# A nanobody on an HTH HARE-type domain

Let us begin with the surface the nanobody covers. The target is an HTH HARE-type domain-containing protein from Mycoplasmatota, possibly just one domain of it, and the site spans helices, short strands and loops, mixing aromatic side chains with charged ones. Nothing here is measured in a laboratory: the structures are predicted, and each outcome comes from a model's score for the interface.

Here is the target: MKTMLDLAIEFLSENKDQDYEFDQIFNHVEENLKSSWEANFVSDRNNYEQVRTKKLGELYRLLTVDGSFIRTHEGLWQLNQQKFN

And here is the starting nanobody: QVQLQESGGGLVQAGGSLRLSCAASGSTRFIVIMGWYRQAPGKEREFVAGILFFGSTNYADSVKGRFTISRDNAKNTVYLQMNSLKPEDTAVYYCAVGYDAPGADVTTKESEYHYWGQGTQVTVSS

Predicted structure:
Amino acid sequence: MKTMLDLAIEFLSENKDQDYEFDQIFNHVEENLKSSWEANFVSDRNNYEQVRTKKLGELYRLLTVDGSFIRTHEGLWQLNQQKFN
Amino acid sequence: QVQLQESGGGLVQAGGSLRLSCAASGSTRFIVIMGWYRQAPGKEREFVAGILFFGSTNYADSVKGRFTISRDNAKNTVYLQMNSLKPEDTAVYYCAVGYDAPGADVTTKESEYHYWGQGTQVTVSS
């Protein structure tokens, strides 16, 4: 199963001629992992909205700390081209 | 750029409640942090509460347990539920937004908030 990191890199790699909003990257991640999140994290104590909110934060932290990503001046995201050449 | 419209201020008796709202419009598309500051006459403006788009919050010690911040990302709107109000809560309340949250933390530094509302008056009578 692909990780959040794998999916974020995949999304940006397939669309290198464009910068993206955070929520566009997250929607791709969510589309691929939602069933897994529902199976593994949703419970009587932790509904999907709560799981999703946590996953939003996880992706945001990942993009800000991992060297594969750059935030543009406008608040959009792209791959760090130096890391993938 | 961003226009911020606060609402919900007013006059209330001590022990009462108010709910402030602030809608952001005309924004660049992704507001990372939204928050509330307040300024009483003759005092410096102070942080009240802040919230990140993924739900993390921070509160000033003076309001913790009485105030609750929340946001609706679809509406780009932040709310402040203010319960058990005291005369010392009397101030102009300012909405503020920012496009970055270094370390994914809710900052209290005014310089990290890029746009500010005009403020709404909250007056708590004895």

We number each chain sequentially, without an antibody numbering scheme. At the outset, the binder's CDR1 pairs R29 with target E21 in a salt bridge and rests V32 on target Y60. In CDR2, F53 lies against target F22 and Y60, and F54 against target L56, G57 and Y60. In CDR3, D100 hydrogen-bonds to target Y60 and forms a salt bridge with target R71, while G103 and A104 meet target R61.

Every mutation is in the binder, and each mutant is compared with the parent sequence, our best design so far.

## F30L and A101G

With F30L and A101G, the nanobody is less likely to bind, by the model. In the parent sequence, F30 has no stable contact and A101 only grazes target Y60. The mutant cannot be placed confidently, and those sparse contacts do not explain why.

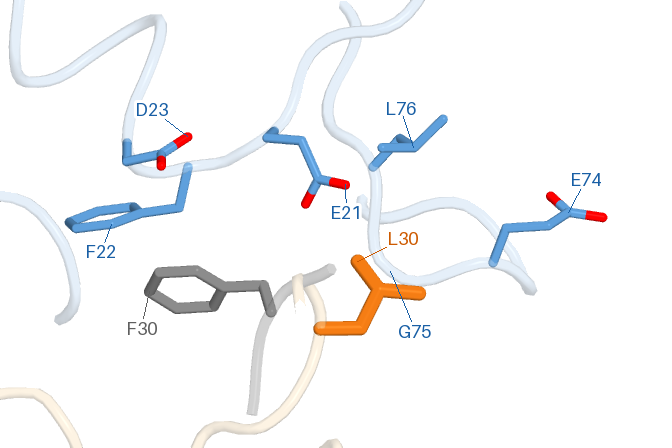
F30L is overlaid on the parent pose near target E21, F22 and D23, with the old side chain gray, the new one orange and target residues blue. In every panel, a dashed line is a polar contact in that particular model; the text counts only contacts that most of the models share.

## F30Y and A101H

F30Y with A101H ranks lower. Here we add a hydroxyl to the CDR1 ring and put an imidazole in place of a CDR3 methyl. No reliable pose emerges, so we cannot tell which addition is unwelcome.

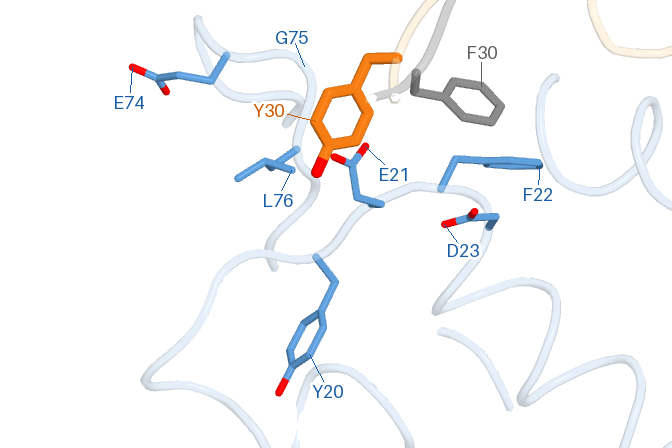
F30Y is overlaid on the parent pose near target E21, F22 and D23.

## S56V and N58K

S56V and N58K together are predicted to be advantageous. Neither CDR2 position held a steady contact before; now V56 brushes target R61, while K58 still has no partner. Elsewhere, F30 settles against target D23, D100 packs against target R71, and the A101 backbone hydrogen-bonds to target Y60, although G103 loses its bond to target R61. The benefit may therefore be indirect. Both mutations enter the parent sequence.

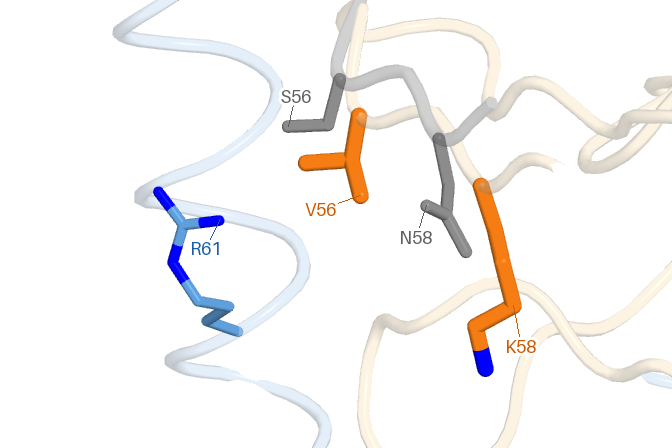
S56V and N58K are shown with target R61.

## F53D and Y99H

The F53D, Y99H mutant is far inferior by the score. F53 was nestled against target F22, L56 and Y60, whereas Y99 only skimmed target G75. The mutant has no dependable pose. A carboxylate probably suits that hydrophobic patch poorly, though Y99H may contribute.

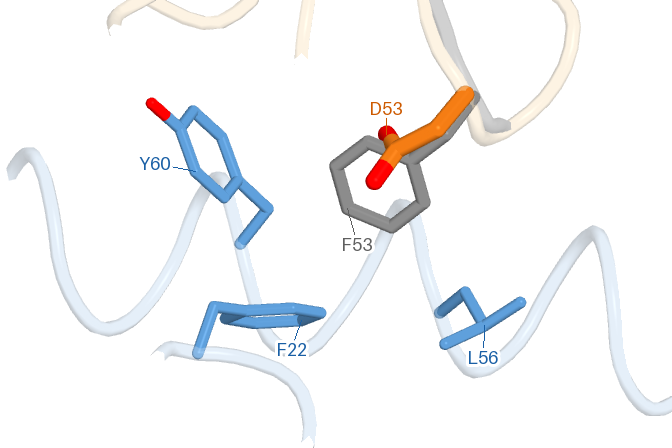
F53D is overlaid on the parent pose beside target F22, L56 and Y60.

## F53W and A104M

F53W with A104M is predicted to be severely damaging. Both mutations enlarge side chains that already touch target Y60, and the model finds no convincing arrangement. Tryptophan keeps the aromatic character, so perhaps the trouble is crowding, at either position.

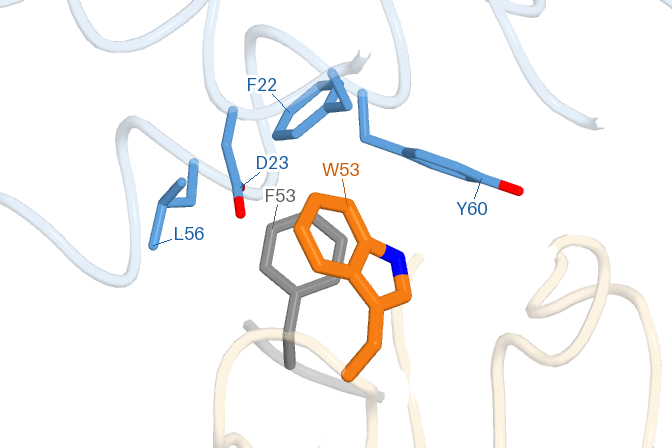
F53W is shown with target F22, D23, L56 and Y60.

## G98A and A101P

Combining G98A and A101P gives a lower-ranking mutant. Position 98 stays out of contact. A101 had packing and a backbone hydrogen bond with target Y60; proline, which lacks an amide hydrogen and restricts the loop, makes a backbone bond to target R71 instead. D100 also loses its bond to target Y60, and R29 trades its salt bridge with target E21 for packing on target E74. These losses plausibly outweigh the gains.

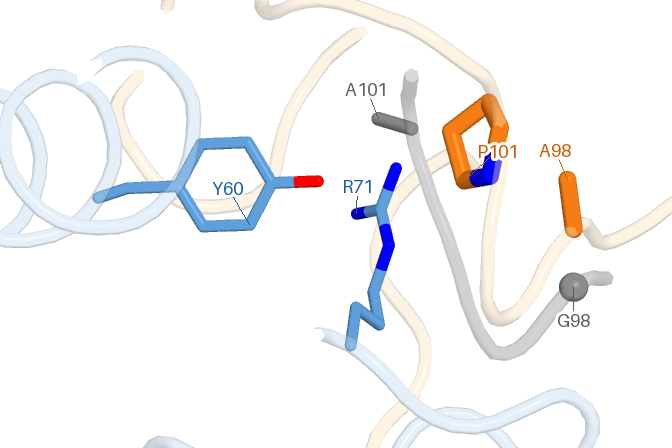
A101P and G98A are shown with target Y60 and R71.

## V32F and F53I

V32F plus F53I is much less likely to bind, by the model. Both original residues lean on target Y60, and the mutations effectively move a ring from CDR2 to CDR1. No trustworthy pose results, suggesting that the placement of hydrophobic bulk matters.

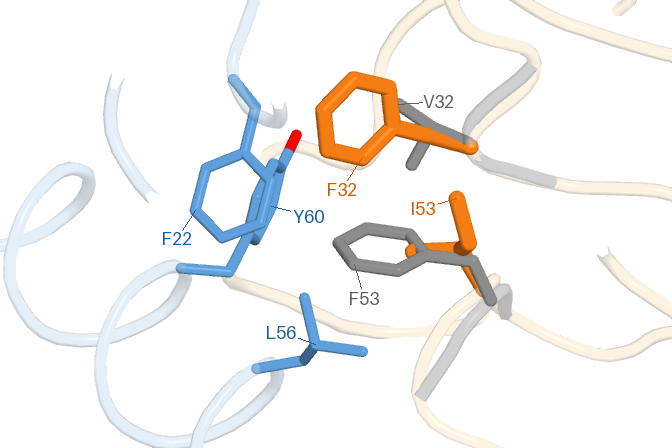
F53I and V32F are overlaid on the parent pose beside target F22, L56 and Y60.

## D100I

D100I, on its own, ranks far lower. Isoleucine can supply neither the aspartate's hydrogen bond to target Y60 nor its salt bridge to target R71, and the pose becomes uncertain. This parent sequence appears to rely on those polar links.

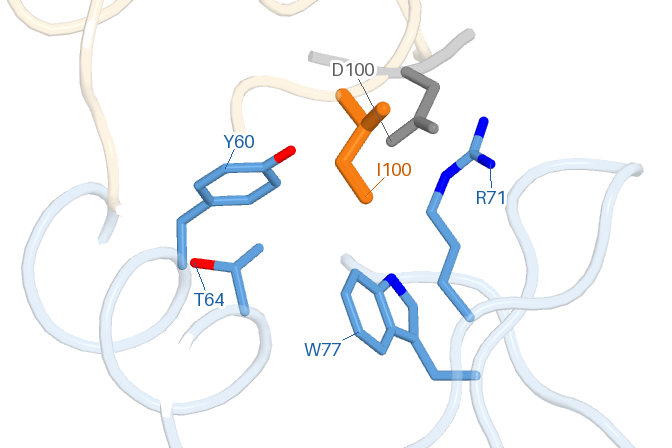
D100I is shown with target Y60, T64, R71 and W77.

## F53L and Y99G

By the score, F53L with Y99G is greatly inferior, and the model cannot settle on a pose. Leucine is hydrophobic but lacks the flat face that F53 offers target F22, L56 and Y60. Glycine at 99 removes a light touch on target G75 and may loosen CDR3, so either could be responsible.

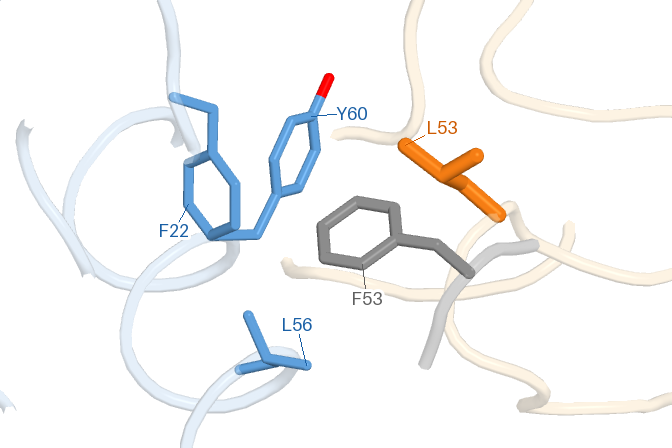
F53L is shown with target F22, L56 and Y60.

## G55L

G55L makes the nanobody more likely to bind, by the model. Glycine had no lasting contact, whereas leucine reaches target T53, on a helix. Because the mutation comes alone, we can credit it, probably for extending CDR2's nonpolar packing. We carry it forward.

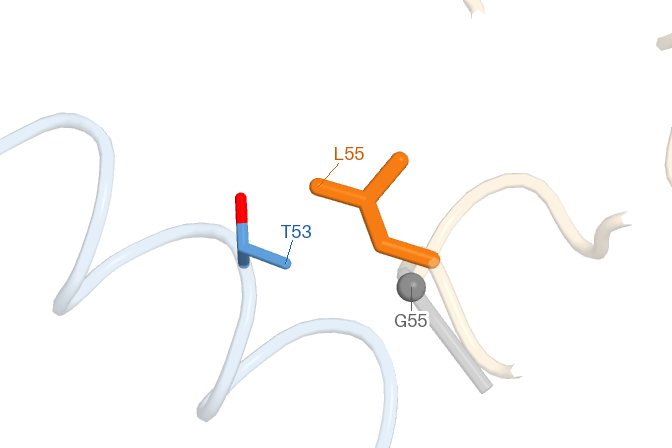
G55L is shown with target T53.

## R29F and D100S

R29F and D100S are predicted to be highly damaging as a pair. R29 had its salt bridge to target E21, packing on target L76 and a hydrogen bond to the backbone of target E74; phenylalanine merely grazes E21. Serine at 100 still touches target R71, but without a salt bridge or the bond to target Y60. F30 also slips off target E21. Losing both charge pairs together is a likely cause.

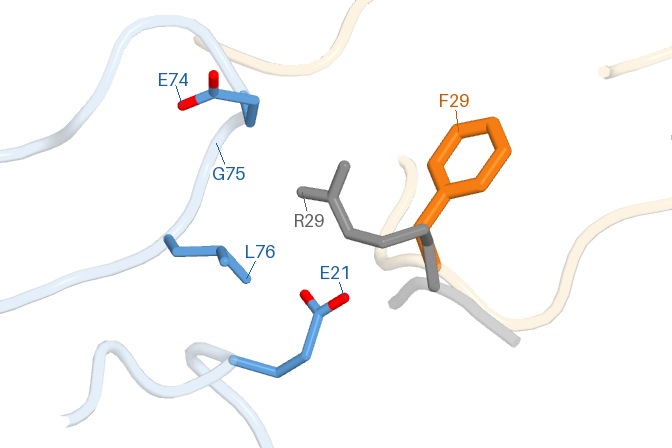
R29F is shown with target E21, E74, G75 and L76.

## F30N and F54T

The mutant with F30N and F54T ranks much lower. In this parent sequence, F30 covers target E21, F22 and D23 and bonds to E21 through its backbone, while F54 covers target L56, G57 and Y60. Small polar residues presumably cannot replace two broad rings, and no credible pose remains.

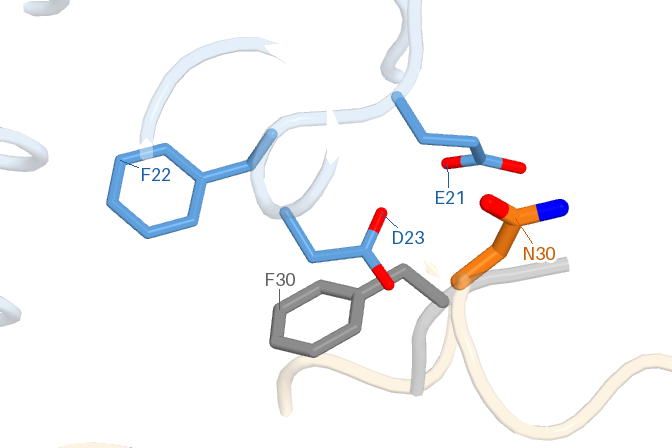
F30N is overlaid on the parent pose near target E21, F22 and D23.

## F30H and V32I

F30H with V32I is inferior by the score. Histidine hydrogen-bonds to target E21 and the backbone of target E74, but abandons target F22 and D23. I32 rests on target Y60, as valine did. G103 gains a backbone bond to target T64, yet R29 loses target E74 and L76, and A104 leaves target Y60. The new hydrogen bonds apparently do not repay these losses.

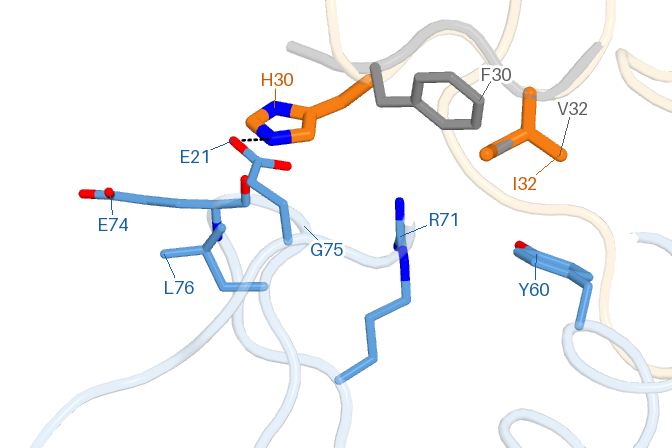
F30H and V32I are shown near target E21, Y60 and E74, with the old binder overlaid on the new pose.

## F30P and F53P

Two prolines, F30P and F53P, leave the nanobody far less likely to bind, by the model. Both rings that touch target F22 are gone, and both loops gain a backbone constraint. With no reliable pose, we cannot separate lost packing from altered loop shape.

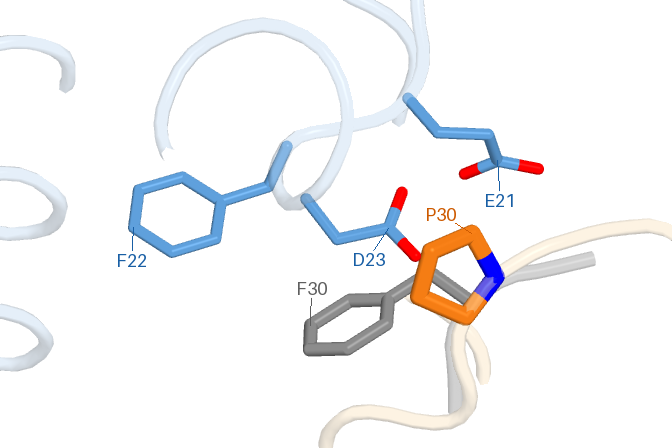
F30P is overlaid on the parent pose near target E21, F22 and D23.

## G98A and D105E

G98A, now paired with D105E, ranks higher. Neither CDR3 position makes steady contact before or after, and D100 actually loses its hydrogen bond to target Y60. The contacts do not explain the gain; a change in the loop's preferred shape is one possibility. Both mutations join the parent sequence.

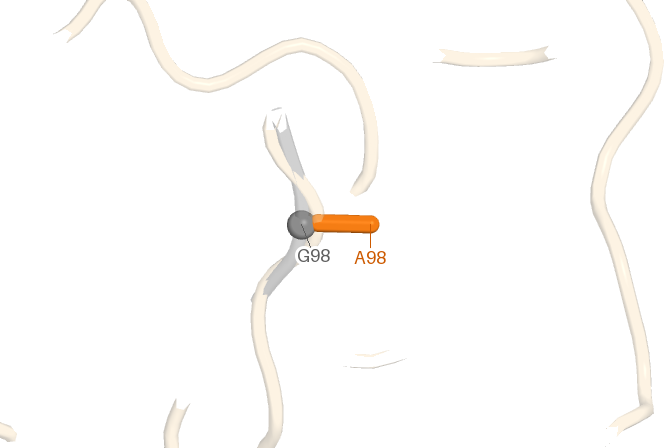
G98A is shown, with no target residue close enough to draw.

## F30G and L55A

The prediction for F30G with L55A is heavily damaging. Glycine gives up target E21, F22 and D23 for a faint touch on target R71, and alanine scarcely reaches target T53. The pose shifts: Y99 gains a backbone bond to target R71, but R29 loses target E74 and L76, and D100 loses target G75. The larger side chains probably help hold the binder in position.

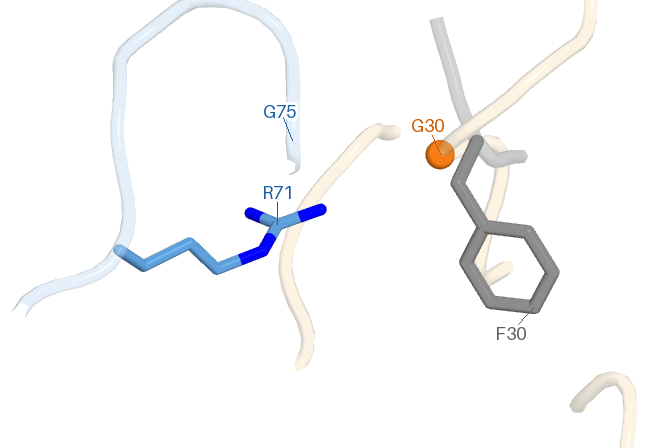
F30G is shown near target R71 and G75, with the old binder overlaid on the new pose.

## D100I and H114D

D100I together with H114D is superior by the score, and we keep both. Isoleucine retains the packing on target R71 and G75 without the salt bridge, and A104 gains contact with target R61. Position 114 has no steady contact either way.

Remember that D100I alone ranked far lower. Since then we have added G55L, G98A and D105E, and the aspartate's bond to target Y60 has already gone, so there may be less to lose. H114D could also be compensating; we cannot separate these explanations.

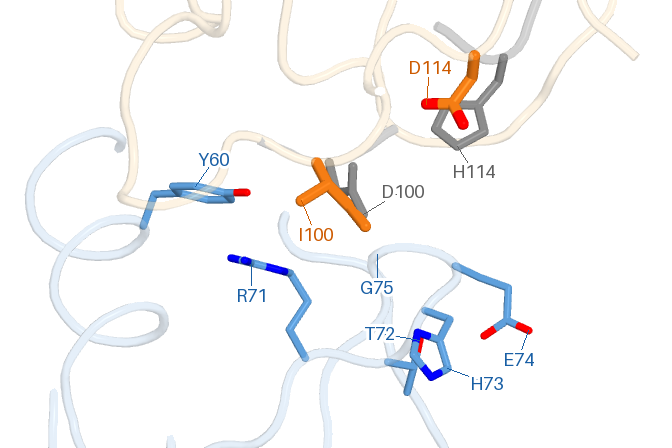
D100I and H114D are shown with target Y60, R71 and G75.

## F30L and A101G

On this parent sequence, F30L and A101G rank far lower. Leucine keeps target F22 but loses E21 and D23. Glycine gives up packing and a backbone bond with target Y60, bonding to target R71 instead. R29 loses target L76 and its salt bridge with target E21, which suggests that the disturbance spreads to neighboring contacts.

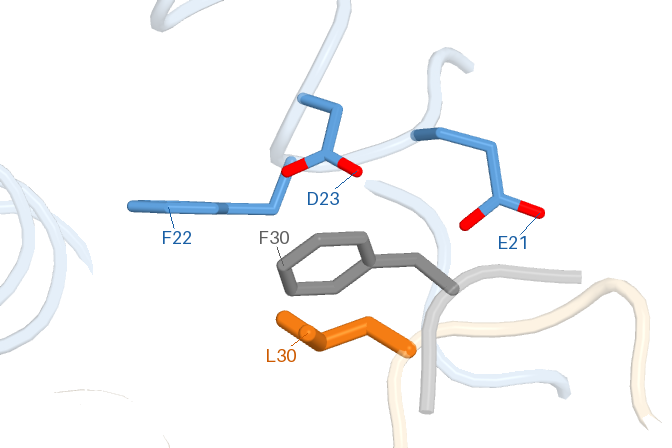
F30L is shown with target E21, F22 and D23.

## What this target wants from a binder

The best design carries G55L, S56V, N58K, G98A, D100I, D105E and H114D. It ranks far higher than the start, and its predicted interface is confident.

Its sequence is: QVQLQESGGGLVQAGGSLRLSCAASGSTRFIVIMGWYRQAPGKEREFVAGILFFLVTKYADSVKGRFTISRDNAKNTVYLQMNSLKPEDTAVYYCAVAYIAPGAEVTTKESEYDYWGQGTQVTVSS

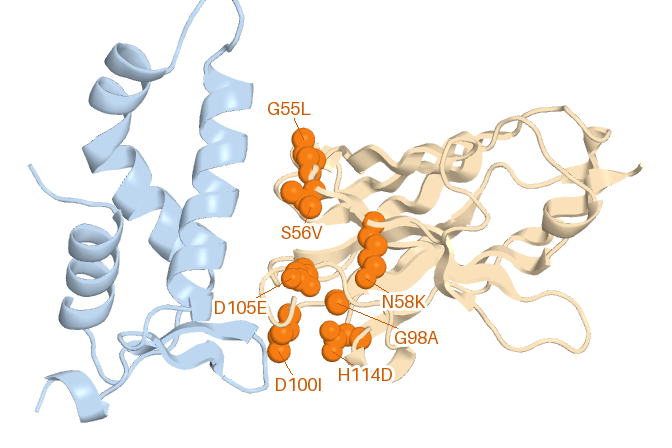
The whole final complex has the target in pale blue and the binder in pale orange, with side chains that differ from the start as orange spheres.

The predictions favor a hydrophobic cluster around target Y60: binder V32, F53 and F54, with small alanines at 101 and 104 and a backbone hydrogen bond from A101. They favor phenylalanine at binder position 30, across target E21, F22 and D23, and arginine at 29 to pair with target E21 and reach target E74 and L76. Leucine at binder position 55, against target T53, is the one gain isolated by a single mutation.

Binder position 100, facing target R71 and G75, depends on context. Aspartate is favored over isoleucine in an earlier parent sequence, while isoleucine fits alongside the later mutations, several of which make no steady contact themselves.

What the predictions disfavor is replacing the phenylalanines at binder positions 30, 53 and 54, removing the charge at 29, or exchanging A101 for glycine, histidine or proline. All of those changes come in pairs, so the individual blame is an inference. The favored binder keeps its rings on the target's helices and its arginine on the acidic loop residue beside them.